Side-chain swaps in a nanobody against phenylalanine--tRNA ligase

The target is the phenylalanine--tRNA ligase beta subunit from Weeksellaceae, possibly a single domain of it.

Target sequence: MQRSNLNWRSSYVLEMPLKFKDIPKFNKIRRDLALLIDKNINYQDLYQTAKKNKSPFIKDINLFDVYEGKNLPEGKKSYAMSFELLNEEKTLEEKEISEVMDSLIKAFQKEYNAELRS

Starting nanobody, numbered sequentially along the chain: QVQLVESGGGSVQAGGSLRLSCAASGRTFSDYTFAWFRQAPGKERENVAVISRDGDSTYYAESVKGRFTISRDNAKNTVYLQMNSLKPEDTAVYYCAAIEHRESDKRLSISKRYWGQGTQVTVSS

In silico complex, binder last:
Amino acid sequence: MQRSNLNWRSSYVLEMPLKFKDIPKFNKIRRDLALLIDKNINYQDLYQTAKKNKSPFIKDINLFDVYEGKNLPEGKKSYAMSFELLNEEKTLEEKEISEVMDSLIKAFQKEYNAELRS
Amino acid sequence: QVQLVESGGGSVQAGGSLRLSCAASGRTFSDYTFAWFRQAPGKERENVAVISRDGDSTYYAESVKGRFTISRDNAKNTVYLQMNSLKPEDTAVYYCAAIEHRESDKRLSISKRYWGQGTQVTVSS
Repeated sequence: MQRSNLNWRSSYVLEMPLKFKDIPKFNKIRRDLALLIDKNINYQDLYQTAKKNKSPFIKDINLFDVYEGKNLPEGKKSYAMSFELLNEEKTLEEKEISEVMDSLIKAFQKEYNAELRS
Repeated sequence: QVQLVESGGGSVQAGGSLRLSCAASGRTFSDYTFAWFRQAPGKERENVAVISRDGDSTYYAESVKGRFTISRDNAKNTVYLQMNSLKPEDTAVYYCAAIEHRESDKRLSISKRYWGQGTQVTVSS
């Protein structure tokens, strides 16, 4: 860490990377999408679609919630994905964040007929 | 707040098994979704398995499907990852994460996550 240790500790991570040249000057922004998708859609496919997004601001993509309960339409499941965004040159503006998220939403809708949940 | 402590990591030969445990301290264990992530040197952290709050819904990465099982024991406030048929490619630091569901606007929201310290799993040929 800033000590001679690791930088990936829970809750307190942001400071001591093995590969960092510089500490980021701006905070990462996290945004989540809850998607309603066909049960046969693989998370890996969603992940790859998001990785193909040309935005330089998407730094991390994670699946953080799953639901396949009876209250969903037959053949559907819900996946919630988390996106960490960062511009290393300046603080991201809400317009820029919204544009990235809209692009992701449109891609998921087009490729998988995904719906936003709640 | 929740604090997570992973255990059960170690070295094993290919084909072997390990069971990871994630002990959660704090109140409201039943309010969290839990996940296991892993990170190999030089690679991005990846989802391995996710288990819903009620335990009835799970997700597994394709690379571990059929070999790994996530479970939770609400009486012991513990999440498990049973890892069978281990391969050298499974070598990584494994992290437990607790995810708090949060209401936000309809399209953009923020979840709150708590991470454990990680436990090393090494699988040799």

Every structure here is a prediction, and every effect on binding is computed from those models rather than measured.

Trial 1 makes the swaps V50Y, K106Q and I110D in the nanobody, and computed binding drops sharply. V50, in the CDR2 loop, originally rests against target V66, while the CDR3 residues K106 and I110 only graze the target. The variant has no reliable pose to inspect. Tyrosine may be too bulky for the valine's place, but that is an inference.

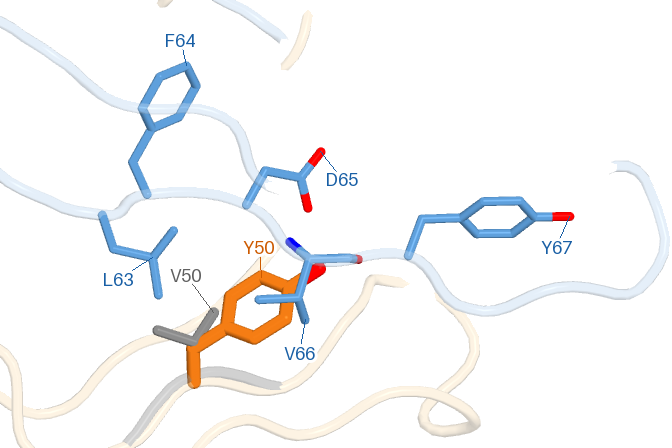
V50Y laid onto the earlier pose near target L63 to Y67, with the old side chain gray, the new one orange and target residues blue. These views use one predicted model apiece and draw its polar contacts as dashes; only those that persist from model to model count as bonds in the text.

Trial 2 combines S57L, H101N and R113Y, which is expected to hurt badly. In the starting design, S57 hydrogen-bonds to the backbone of target E68, H101 hydrogen-bonds to target D65, and R113 forms a salt bridge with target E84. The variant cannot be placed with confidence, perhaps because these polar contacts are all disturbed together.

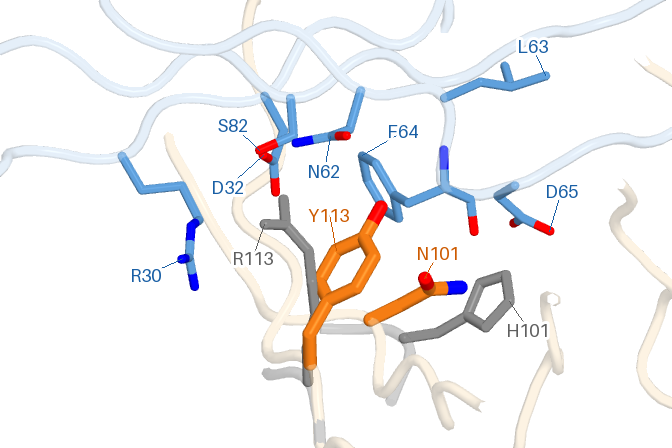
R113Y and H101N laid onto the earlier pose, with target R30, F64, D65 and S82.

With I99W and I110D in trial 3, computed binding goes up. Like the isoleucine before it, W99 in CDR3 lies against target F64, and its broad ring may cover that aromatic side chain better. D110 makes no lasting contact, and some packing is lost elsewhere, including binder L108 against target M101. Neither swap is tested alone, and both enter the running best.

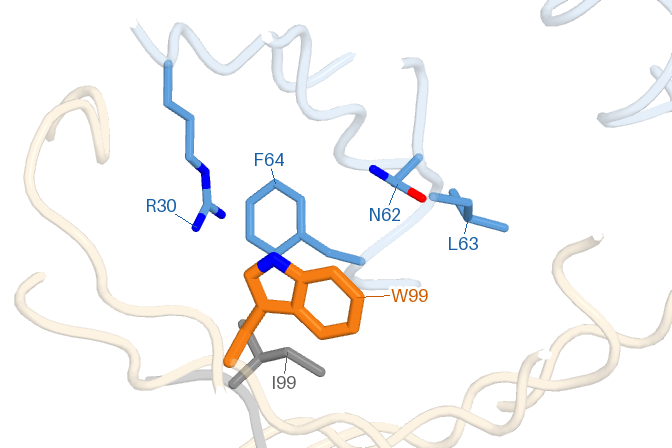
I99W beside target R30, N62, L63 and F64.

Trial 4 introduces V50D and W99E, and computed binding falls steeply. V50 had been nestled against target L63 and V66, and W99 against target F64. No dependable pose emerges. A likely reason is that carboxylates are costly to pull out of water, and these hydrophobic partners offer little in return.

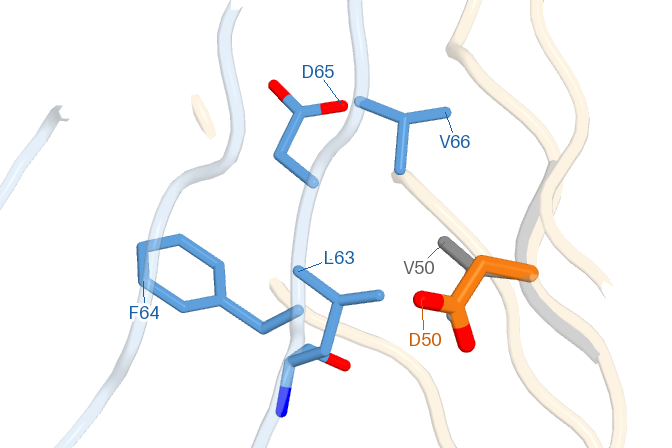
V50D laid onto the earlier pose, facing target L63, F64, D65 and V66.

The CDR3 swaps of trial 5, K106N, L108I and R113Q, are expected to help a great deal. Where L108 only brushed target D32, I108 settles against target R31, L33 and I105. Q113 gives up the arginine's salt bridge to target E84 and lies along target R30, where a neutral side chain may be more comfortable than another positive charge. N106 has no steady partner, and binder T33 moves its hydrogen bond from target D65 to the backbone of F64. The credit cannot be divided, and all three swaps carry forward.

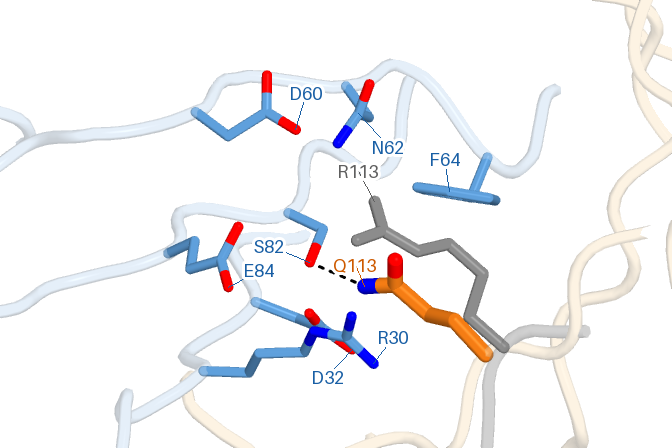
R113Q among target R30, D32, S82 and E84.

Trial 6 tries W99L, N106L and D110G, and computed binding goes down by a wide margin. L99 still meets target F64, though with a smaller, nonaromatic side chain. L106 and G110 only skim the surface, and binder I108 loses its packing against target R31. Thinner coverage of F64 is a plausible contributor.

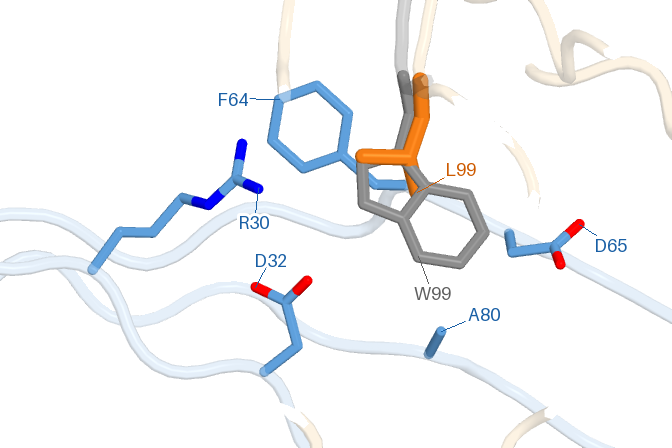
W99L with target R30, D32, F64 and D65.

Trial 7 pairs R107F with Q113I, a combination expected to hurt considerably. F107 gains hydrophobic contact with target L33 and L116, where the arginine had hardly engaged, and I113 keeps the glutamine's contact with target R30. Binder T33 switches its hydrogen bond back to target D65. These contacts do not explain so large a loss.

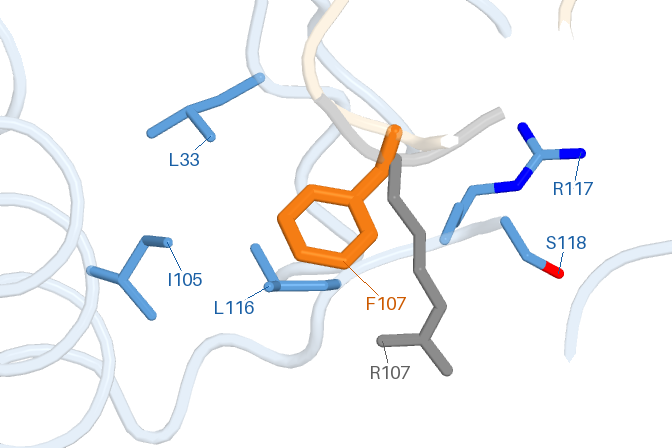
R107F near target L33, I105 and L116.

Computed binding also goes far down in trial 8, after the swaps S57G, A97S and R107W. Glycine removes the serine's hydrogen bond to the target E68 backbone and its packing against target V66 and Y67. Nearby, binder V50 slips off V66 toward F64. S97 has no steady contact and W107 only a faint one, so a loosened CDR2 is a reasonable suspect.

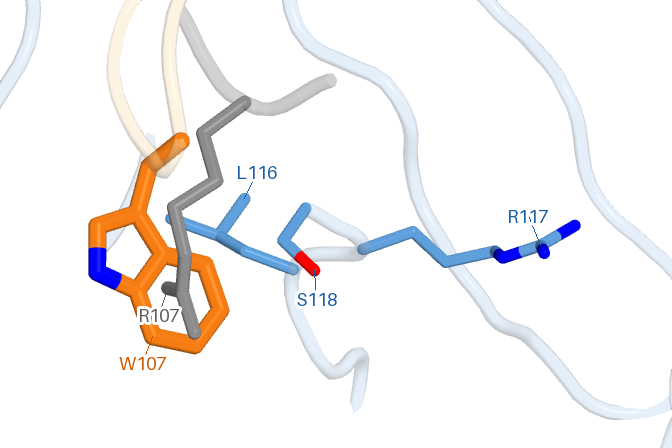
R107W beside target L116, R117 and S118.

Trial 9 brings S57F, Y59R and A97D, and is expected to hurt severely. Phenylalanine lacks the hydroxyl of S57, and arginine puts a charge where Y59 leaned on target Y43 and L63. A97 had no steady target contact, so an aspartate there might act through the nanobody's own fold. Without a trustworthy pose, these remain possibilities.

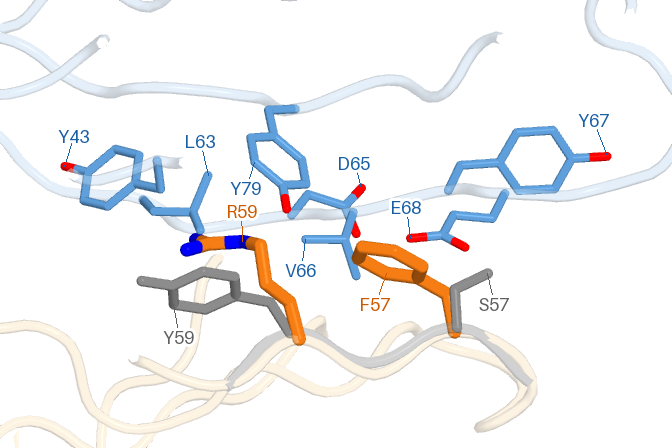
S57F and Y59R laid onto the earlier pose, with target Y43, L63, V66 and E68.

S52N and N106F, in trial 10, leave computed binding about where it was. N52 stays at the fringe of target D65 and V66, much like the serine. F106 finds a contact with target R117 that the asparagine lacked, but the pair brings no clear benefit and is not kept.

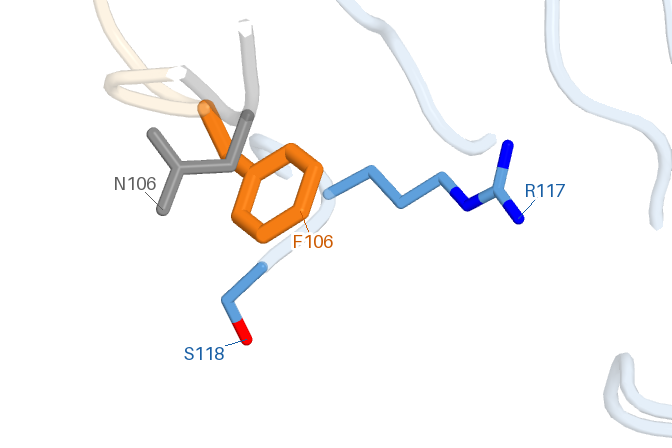
N106F next to target R117 and S118.

Trial 11 makes Y59I and restores the original leucine with I108L, and computed binding plunges. The first swap takes an aromatic ring away from target Y43 and L63. The second changes the branching of a side chain fitted against target R31, L33 and I105. The pose is uncertain, but both replacements are hydrophobic, suggesting that shape matters at one or both sites.

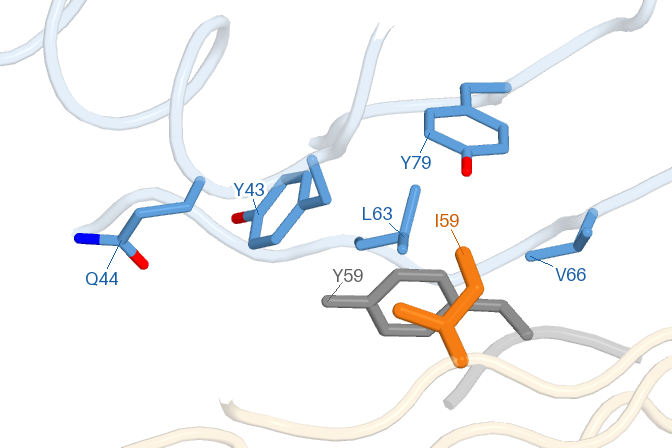
Y59I with target Y43, Q44, L63 and V66.

Trial 12 tests T58N, I108T and Q113W, and computed binding is essentially unchanged. The nanobody shifts, with W113 leaving target R30 to lie against F64 and hydrogen-bond to N62. T108 loses the isoleucine's packing, and N58 stays peripheral. Binder R53 gains a salt bridge to target D65 as binder R45 loses its own to target D60. Gains and losses seem to cancel, and the trial 5 design remains the running best.

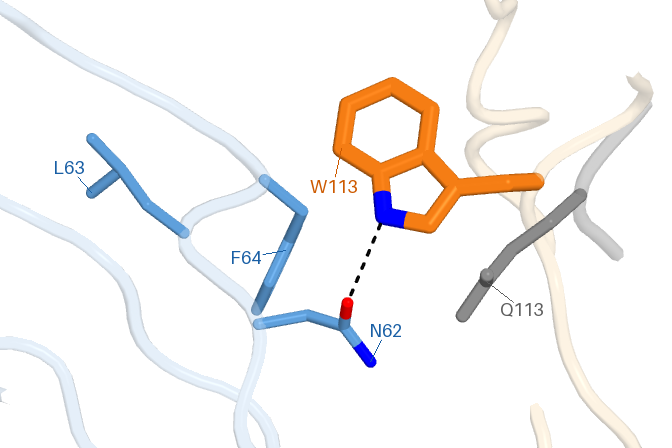
Q113W near target N62, L63 and F64, with the old binder laid onto the new pose.

In trial 13, Y59E, A97L and S111G are expected to hurt greatly. Glutamate replaces the ring that met target Y43 and L63, glycine removes the hydroxyl that bonded to target D32, and leucine adds bulk at a position with no steady target contact. The complex cannot be modelled confidently, as with the earlier replacements of Y59, though each came with other swaps.

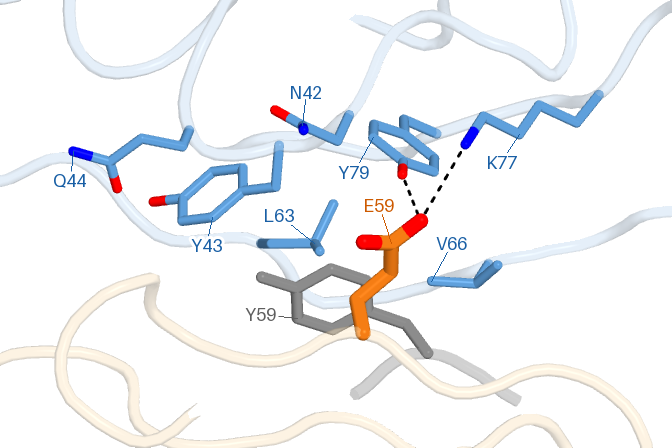
Y59E among target N42, Y43, L63 and V66.

Trial 14 combines S52N, N106H and D110G, and computed binding rises. In a shifted pose, H106 reaches target L33 and I105, whereas N106 had no stable partner. G110 forms a backbone-to-backbone hydrogen bond with target R30, which the aspartate only grazed, and binder I108 trades packing against target R31 for a hydrogen bond from its own backbone. N52 remains marginal. Glycine's flexibility may let the loop settle closer, but D110G was also in the losing trial 6, so any benefit may depend on its neighbors. All three swaps join the running best.

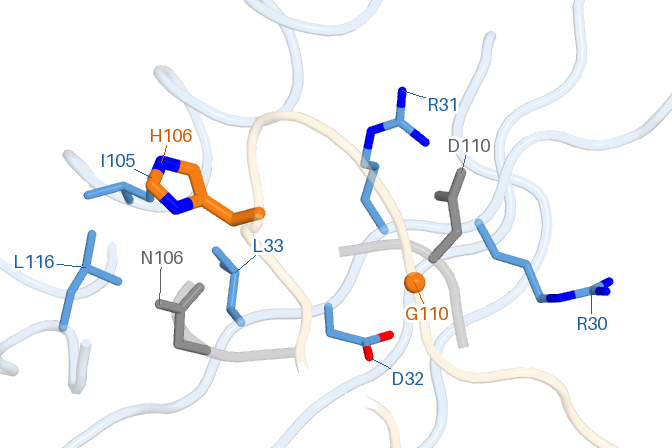
N106H and D110G with target R30, R31, L33 and I105, the old binder laid onto the new pose.

Trial 15 adds S109D and Q113E, sending computed binding sharply down. Q113 had been lying along target R30 while hydrogen-bonding to target E84. E113 gains a salt bridge with R30 but puts negative charge beside E84, which may outweigh it. D109 finds no steady partner, and binder I108 loses its backbone bond to target R31.

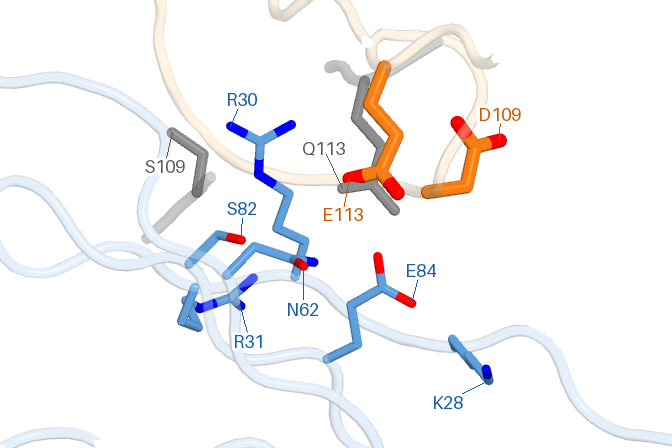
Q113E and S109D near target R30, R31, S82 and E84.

H101E, R107V and S111A make up trial 16, and are expected to hurt a lot. H101 had rested against target F64 and D65 and hydrogen-bonded to D65, whereas E101 confronts that aspartate with a like charge. A111 keeps its backbone bond to target D32 but loses the side-chain bond and the contact with F64. V107 makes no steady contact, and the pose shifts. Repulsion and lost hydrogen bonds probably both contribute.

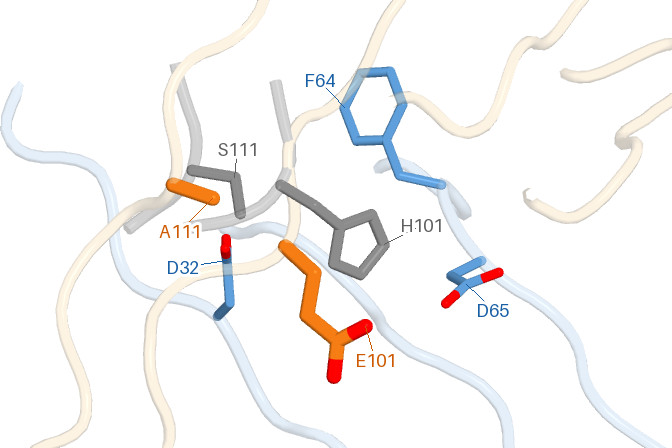
S111A and H101E with target D32, F64 and D65.

The overall best is the trial 14 design, which differs from the start by S52N, I99W, K106H, L108I, I110G and R113Q. Its computed binding is far above the starting nanobody's, and its interface is predicted with confidence.

Final sequence: QVQLVESGGGSVQAGGSLRLSCAASGRTFSDYTFAWFRQAPGKERENVAVINRDGDSTYYAESVKGRFTISRDNAKNTVYLQMNSLKPEDTAVYYCAAWEHRESDHRISGSKQYWGQGTQVTVSS

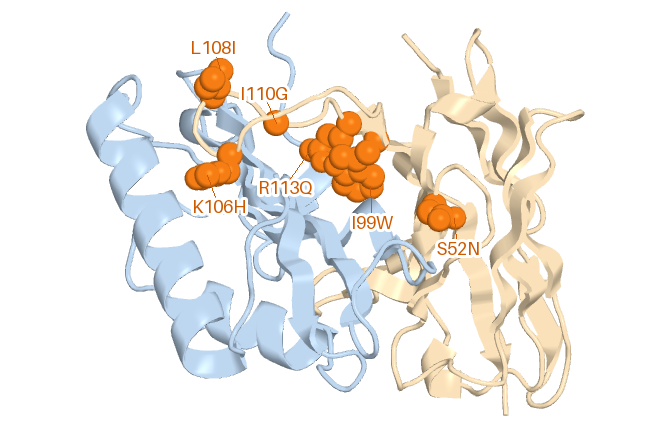
The whole final complex, with the target pale blue, the binder pale orange and side chains that differ from the start as orange spheres.

The predictions favor a binder that covers the target strand from N62 to Y67 with hydrophobic and aromatic side chains. That means a compact V50 against target L63 and V66, a broad W99 on target F64, and Y59 against target Y43 and L63. Hydrogen bonds surround this patch, from binder T33 to the target F64 backbone, S57 to the target E68 backbone, H101 to target D65 and S111 to target D32. The framework contributes too, with E44 and R45 forming salt bridges to target K51 and D60.

Along target R30 to L33, the models favor a CDR3 that bonds through its backbone at I108 and G110 and sets H106 against target L33 and I105. At binder position 113, neutral, polar glutamine appears to suit the space between the target's oppositely charged R30 and E84.

The predictions argue against charges at binder positions 50, 59 and 99, acidic residues facing target D65 or E84, and removing the hydroxyls of S57 and S111. Designs with hydrophobic replacements for R107 also fare poorly, even when they gain contacts. Because every trial changes several residues, these preferences are inferences from combinations.